Refining a nanobody against the toxin CcdB

The target is CcdB from Pseudomonadota, a member of a bacterial toxin family known for poisoning DNA gyrase.

Target sequence: MNRFDVVRNGDSASQRRVPYLLIVQSELLADFPTHVVVPLIRQKGVGSTPASLLNPRFDIENETLVMFTQQLAGLPKRYLGKLVCNLEAQRNTIVRALDFLFDGI

The binder is a 118-residue nanobody with this starting sequence: QVKLEESGGGLVQAGGSLRLSCAASGSLSGAYFMGWFRQAPGKEREFVADIDLQIGDTYYADSVKGRFTIYRDNYKNTVYLQMNSLKPEDTAVYYCNALIIFGLTHYWGQGTQVTVSS

In silico complex, binder last:
């Protein structure tokens, strides 16, 4: 598991609304029993602005998902399904969302 | 603690209608989706419908599209499932579900029986 890996959500009851999980934890911590992730959610309509900094959008498997940064969590490894892609190329967007969550910048 | 209470189940003839209600007591702060799953005897629990509590968009299982409508009461923390054109294969225990997303936390109701006679 690498940082910014996108994996399938292993929780069947939430998969339809939360199809993917974004790993935001360092690779150096890959042996931990839990991983810090951000849910990538299906949300068709526009929520409140100015959520764009906090909740950026990414295209995953030809679908636009919302990074729901305020709902990050440490999840047991069993929730981390198959690797889908990696968003390292979008690092600045992800890090800005995390910075906004924690520092308000 | 969040508690979910379903009501509105019962016995109905095929072609009839029922409305299920799910009332949440306690804090739903952080809850983003509420919906319904169902489980027939000897079957796995299956998704029926849900609604996004923030923006109101809905999803339905293919087996219920056009017959069932999910909606919320904006001030009561209550979600409804209007079930029209009921069929015997809709017979199941219907469970309310709230997804908090944080930690993928689910709250489940105890279920309400829906029985559709032919």

The site on the target spans loops, helices and strands. A loop bearing Asp11, Ala13 and Ser14 leads into the positively charged helical pair Arg16 and Arg17, while Val18, Pro39, Phe68 and Leu75 offer nonpolar surface. Numbering runs sequentially along each chain and follows no antibody scheme.

All structures and outcomes here are computed, so experiments might show something different. Each round tests a variant of the current lead, the best design so far, beginning with the starting nanobody.

1. Binder Leu104, in CDR3, rests against target Val18 and Leu75, and L104G removes its side chain. Does predicted binding go up, go down or stay flat? Result: Down, so the lead stays. The variant cannot be placed reliably on the target, leaving its contacts unknown. Glycine probably uncovers the nonpolar patch and may also loosen the loop.

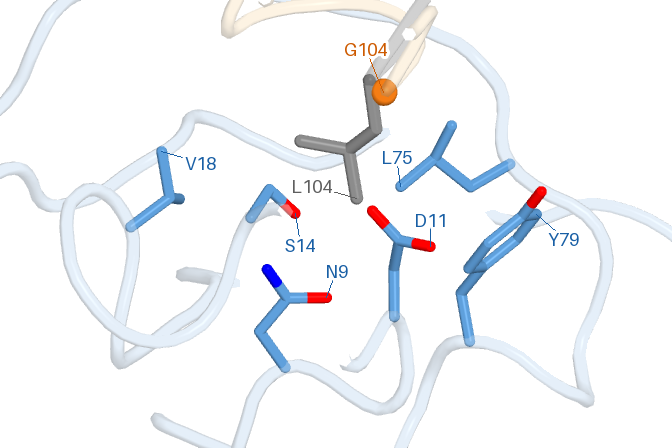
L104G laid onto the earlier design's pose, with the old side chain gray, the new residue orange, and target residues including Val18 and Leu75 blue. Only one of the repeated predictions is pictured each time, with dashes for its possible hydrogen bonds; the text follows the consensus of the predictions, so the two can differ.

2. Binder Asp57, in CDR2, makes a salt bridge and a backbone hydrogen bond with target Arg17. It also touches target Lys44 and hydrogen bonds to its backbone. Would you expect D57L to weaken or strengthen the grip? Result: It greatly weakens the predicted grip and is dropped. No dependable pose emerges. A likely reason is that leucine offers neither charge nor side-chain hydrogen bonds to these basic neighbours.

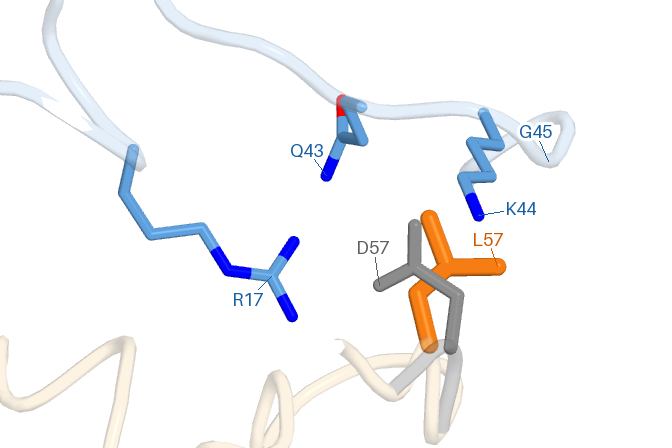
D57L laid onto the earlier design's pose, beside target Arg17, Gln43, Lys44 and Gly45.

3. Binder Tyr32, in CDR1, lies against target Phe68 and Gln71. Were the binder to carry Y32N, how would it fare against the current lead? Result: On par in the prediction, and tyrosine stays. Asparagine only grazes those two residues, while binder Ile101 picks up target Val18 and binder Leu104 picks up target Tyr79. In this pose, the new packing may offset the missing ring.

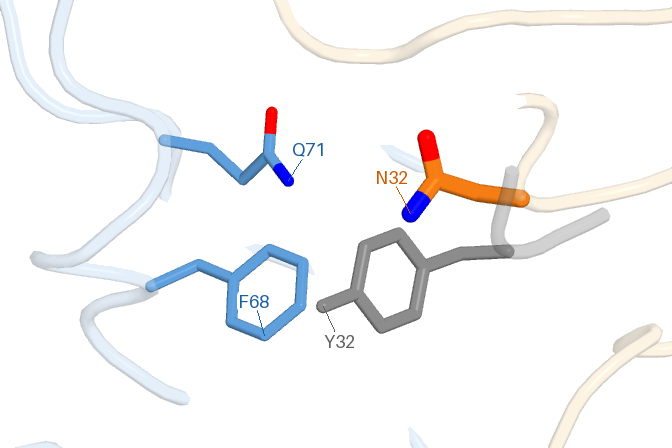
Y32N beside target Phe68 and Gln71.

4. Binder Leu99, in CDR3, touches target Ser14, and L99F replaces it with an aromatic residue. What is your verdict? Result: Beneficial to predicted binding, making this the current lead. Phe99 keeps Ser14 and reaches target Val18, which binder Ile101 now touches too. Binder Ile55 loses target Gln43, and binder Asp57 loses its hydrogen bond to target Lys44. Fuller nonpolar packing around Val18 plausibly outweighs these losses.

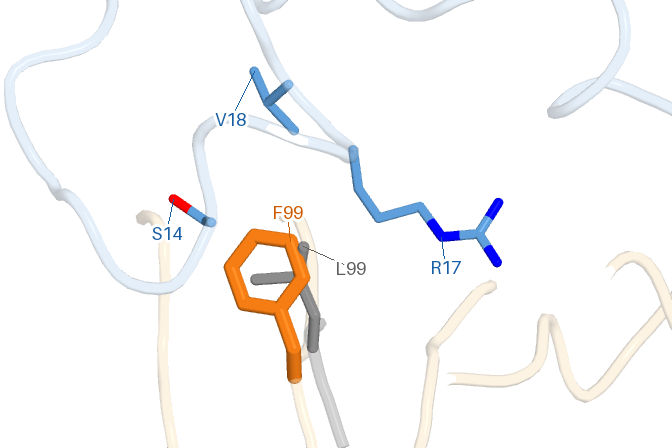
L99F beside target Ser14, Arg17 and Val18.

5. Binder Asp52, in CDR2, only brushes target Arg17 and Gly45. Does reversing its charge with D52K damage binding? Result: It doesn't; predicted binding is stable, and the lead is unchanged. Lys52 hydrogen bonds to the Gly45 backbone and binder Leu104 gains target Leu21, but binder Asp57 parts from target Lys44. The cost of a long, positive side chain near Arg17 may cancel the gains.

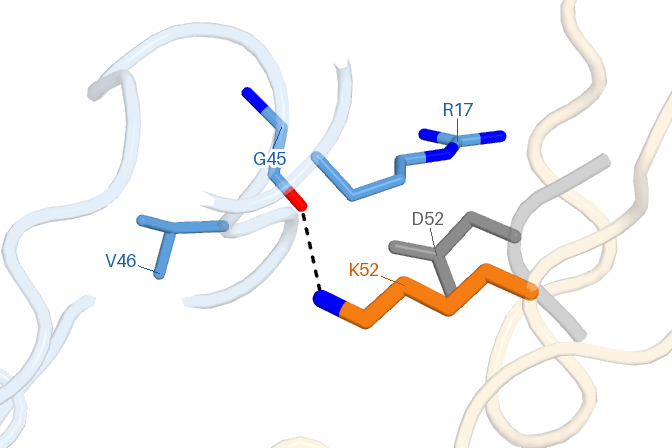
D52K beside target Arg17, Gly45 and Val46.

6. D52N gives the same binder aspartate, at the fringe of target Arg17 and Gly45, a neutral replacement of similar size. Is predicted binding up, down or flat? Result: Up by a large margin, and this becomes the current lead. Asn52 and binder Tyr32 both hydrogen bond to the Gly45 backbone. Binder Asp50 adds a salt bridge to target Arg16, and binder Asn97 a hydrogen bond to Arg17. Meanwhile, binder Phe47 leaves Arg16, and binder Asp57 loses its Arg17 salt bridge and its contact with target Lys44. Since lysine also bonds to Gly45, that bond alone seems insufficient; the compact amide probably lets the wider polar network settle.

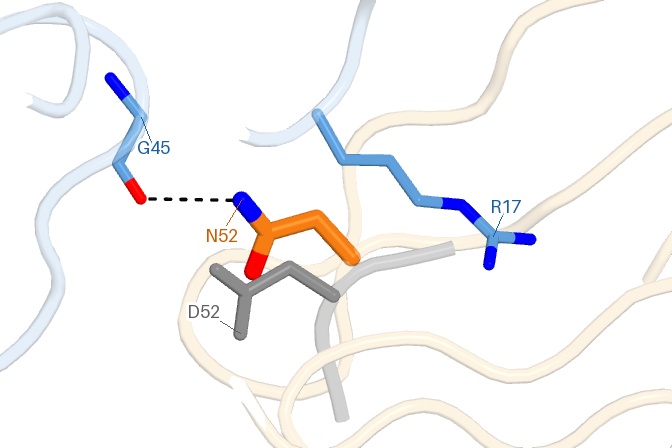
D52N beside target Arg17 and Gly45.

7. In the binder's CDR1, Ala31 has no lasting contact with the target, while Phe33 leans on target Arg17. How would a binder carrying both A31V and F33Y fare against the current lead? Result: Better in the prediction, and both are carried forward. Val31 still makes no consistent contact, and Tyr33 still leans on Arg17. The contacts do not explain the gain, and neither substitution can be credited alone.

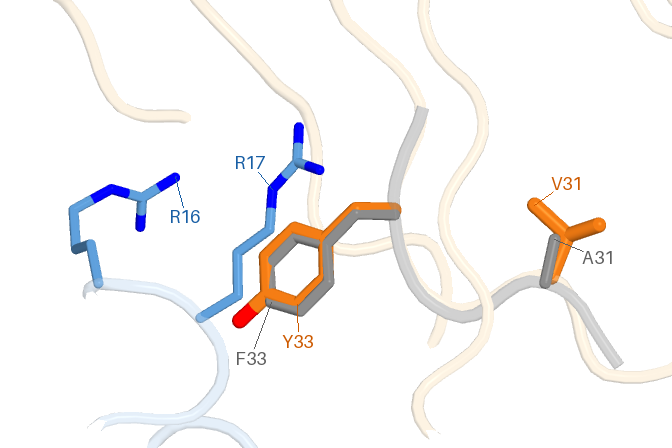
F33Y and A31V, shown with target Arg16 and Arg17.

8. Binder Leu104 covers target Val18 and Leu75, and L104I moves its branch point closer to the backbone. Your verdict? Result: Strongly detrimental to predicted binding, so leucine stays. Ile104 keeps Leu75 and meets target Asp11 and Tyr79, but loses Val18. Binder Tyr32 also loses its bond to target Gly45, and binder His106 its contact with target Ser14. Shape appears to matter here as well as hydrophobicity.

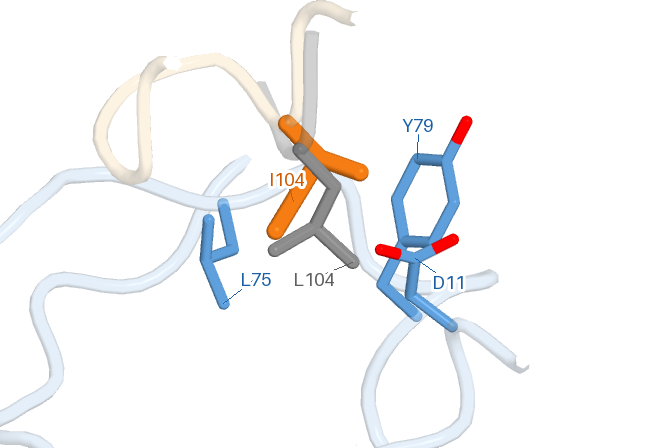
L104I with the old binder laid onto the new pose, beside target Asp11, Leu75 and Tyr79.

9. Binder His106, in CDR3, hydrogen bonds to target Asp11 and sits against Ala13 and Ser14 in the same loop. Does H106L damage binding? Result: It does; predicted binding suffers badly, and histidine is kept. Leucine makes only glancing contact with target Asp11, Ala13 and Arg17. Its side chain cannot hydrogen bond to the carboxylate, which probably accounts for much of the loss.

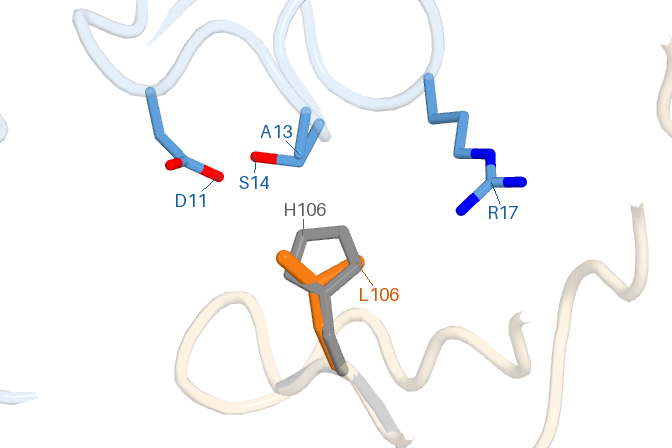
H106L beside target Asp11, Ala13, Ser14 and Arg17.

10. Binder Tyr32 now hydrogen bonds to the backbone of target Gly45 and rests on target Phe68. With Y32I, does predicted binding go up, go down or stay flat? Result: Sharply down, and the lead stands. Ile32 holds no lasting contact with the target. The contrast with Y32N in round 3 suggests that tyrosine matters more once its Gly45 bond has formed, though the replacements differ too.

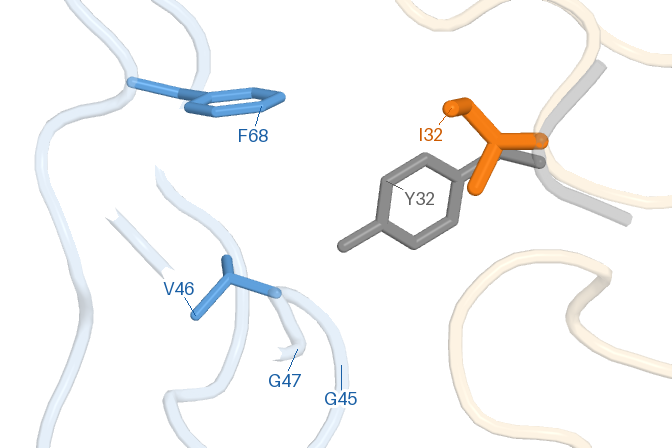
Y32I beside target Gly45, Val46, Gly47 and Phe68.

11. Binder Phe99 nestles against target Ser14, Arg17 and Val18. Does adding a hydroxyl through F99Y weaken or strengthen the grip? Result: It weakens the predicted grip severely and is set aside. The pose is too uncertain to give contacts. One possibility is that this spot has neither room nor a hydrogen-bonding partner for the hydroxyl.

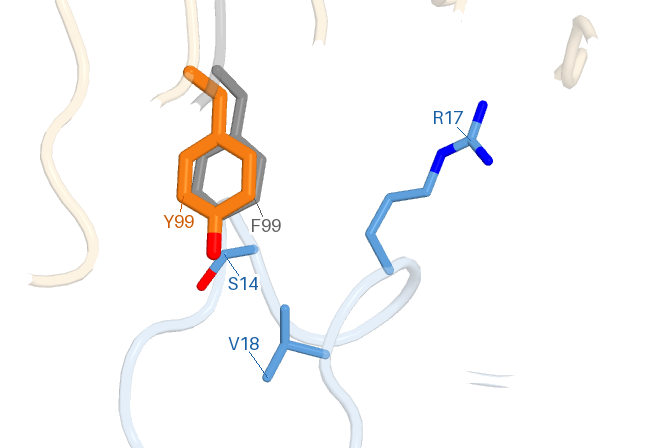
F99Y beside target Ser14, Arg17 and Val18.

12. Binder Phe102, in CDR3, hydrogen bonds through its backbone to target Gln71 and touches both Gln71 and Ala73. Were the binder to carry F102L, how would it compare with the current lead? Result: Predicted to be on par, so phenylalanine remains. Leucine lets go of Ala73 but keeps both interactions with Gln71. The ring apparently adds little, and the backbone bond does not require it.

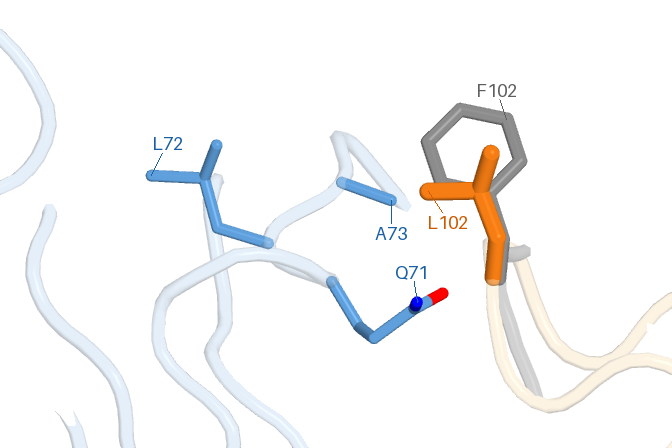
F102L beside target Gln71, Leu72 and Ala73.

13. Binder Tyr59, in CDR2, lies against target Arg16, and Y59Q trades its ring for a flexible amide. What is the verdict? Result: Detrimental to predicted binding, and it is not adopted. Gln59 touches target Arg17 instead. Binder framework residues Phe47 and Trp108 gain contact with target Arg16 and Ala13, respectively, without making up the loss. A broad aromatic face probably suits Arg16 better.

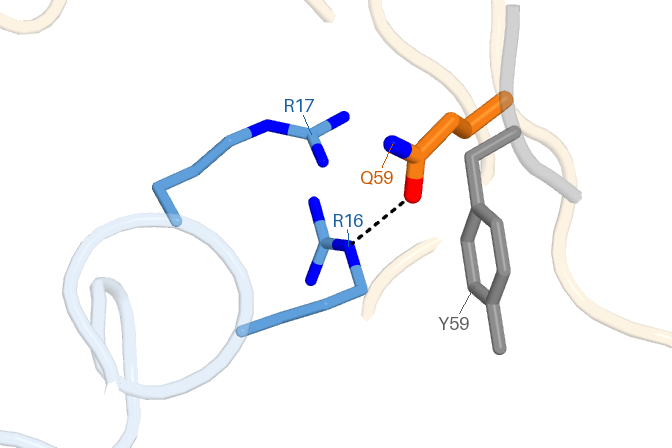
Y59Q beside target Arg16 and Arg17.

14. F102E puts a negative charge where binder Phe102 touches target Gln71 and Ala73 and bonds to Gln71 through its backbone. Does this damage binding? Result: It doesn't; predicted binding holds steady, and the lead stays. Like leucine, glutamate keeps the Gln71 bond and packing while losing Ala73. Tolerance of such different side chains suggests that the backbone does most of the work.

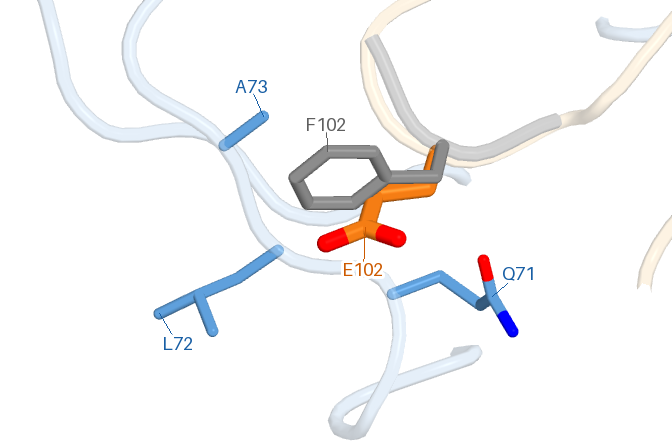
F102E beside target Gln71, Leu72 and Ala73.

15. F99Q places a polar amide where binder Phe99 meets target Ser14, Arg17 and Val18. Is predicted binding up, down or flat? Result: Far down, so phenylalanine is retained. There is no trustworthy pose to inspect. With leucine, tyrosine and glutamine all trailing phenylalanine, the position seems to favor a large, wholly nonpolar ring.

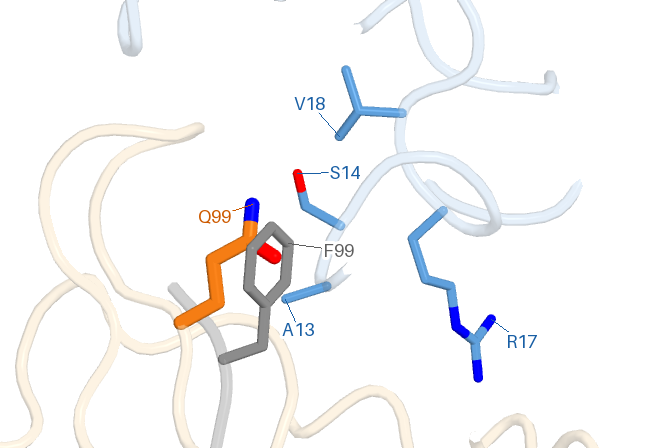
F99Q beside target Ala13, Ser14, Arg17 and Val18.

16. Y59E introduces an acid where binder Tyr59 rests on the positively charged target Arg16. Would it weaken or strengthen the grip? Result: It greatly weakens the predicted grip, and tyrosine stays. Glu59 touches target Arg17 without forming a salt bridge, and binder Phe47 meets Arg16. Binder Tyr32 and Ile55 lose their hold on target Gly45, and binder Asn97 loses its bond to Arg17. Beyond the cost of losing the ring, the added charge may unsettle the polar network.

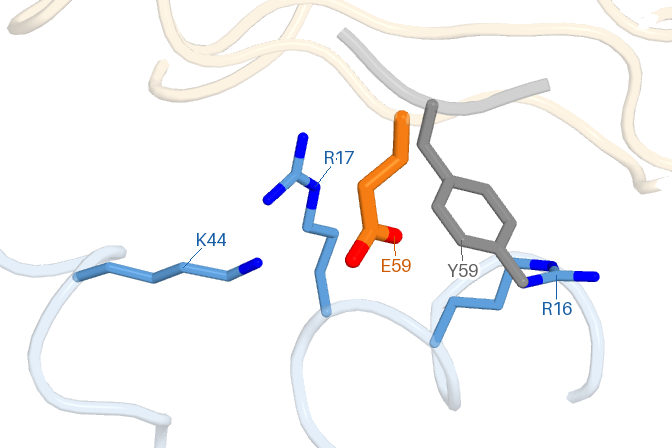
Y59E beside target Arg16, Arg17 and Lys44.

17. Binder Tyr32 links the backbone of target Gly45 with target Phe68, and Y32Q offers another side chain capable of hydrogen bonding. How would it fare against the current lead? Result: Worse in the prediction, leaving the lead unchanged. Gln32 finds no stable contact with the target. In this pose, tyrosine's rigid ring probably serves both to pack and to position the hydroxyl.

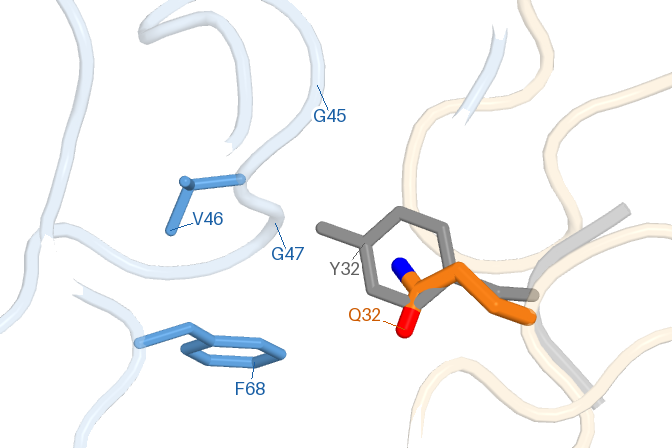
Y32Q beside target Gly45, Val46, Gly47 and Phe68.

The best design overall is the lead from round 7, carrying A31V, F33Y, D52N and L99F. It is predicted to bind far better than the starting nanobody, and its interface is modelled with confidence.

Final sequence: QVKLEESGGGLVQAGGSLRLSCAASGSLSGVYYMGWFRQAPGKEREFVADINLQIGDTYYADSVKGRFTIYRDNYKNTVYLQMNSLKPEDTAVYYCNAFIIFGLTHYWGQGTQVTVSS

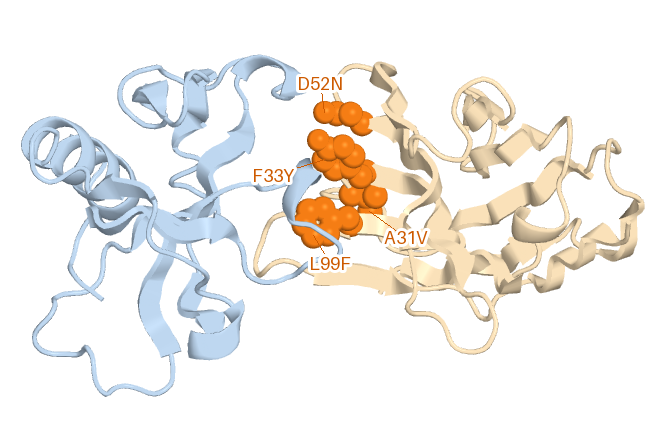
The whole final complex, with the target pale blue, the binder pale orange and the side chains that differ from the start as orange spheres.

Against this target, the predictions favor a closely fitted nonpolar CDR3. Binder Phe99, Ile101 and Leu104 gather around target Val18, with Ile101 extending to target Pro39, Ile41, Phe68 and Gln71. Among the residues tried, position 99 does best with a plain aromatic ring and position 104 with leucine. Binder His106 supplies a polar partner for target Asp11, whereas position 102 bonds through its backbone and accepts leucine or glutamate.

The predictions also favor a polar network with aromatic support. Binder Tyr32 and the small, neutral Asn52 bond to the backbone of target Gly45. Binder Asp50 pairs with target Arg16 and Arg17, Asn97 bonds to Arg17, and the binder's Tyr59 and Tyr33 rings lie against the two arginines. Val31 and Tyr33 are supported only as a pair.

The changes to avoid, on these predictions, are polar groups at binder position 99, a missing or differently branched side chain at 104, leucine at 106, and loss of the ring at 59 or, once the Gly45 bond exists, at 32. Leucine at 57 is also costly in the starting design, although Asp57 is no longer among the final contacts. Even beside the target's arginines, an extra acid is no sure gain: asparagine outperforms aspartate at 52, and tyrosine outperforms glutamate at 59.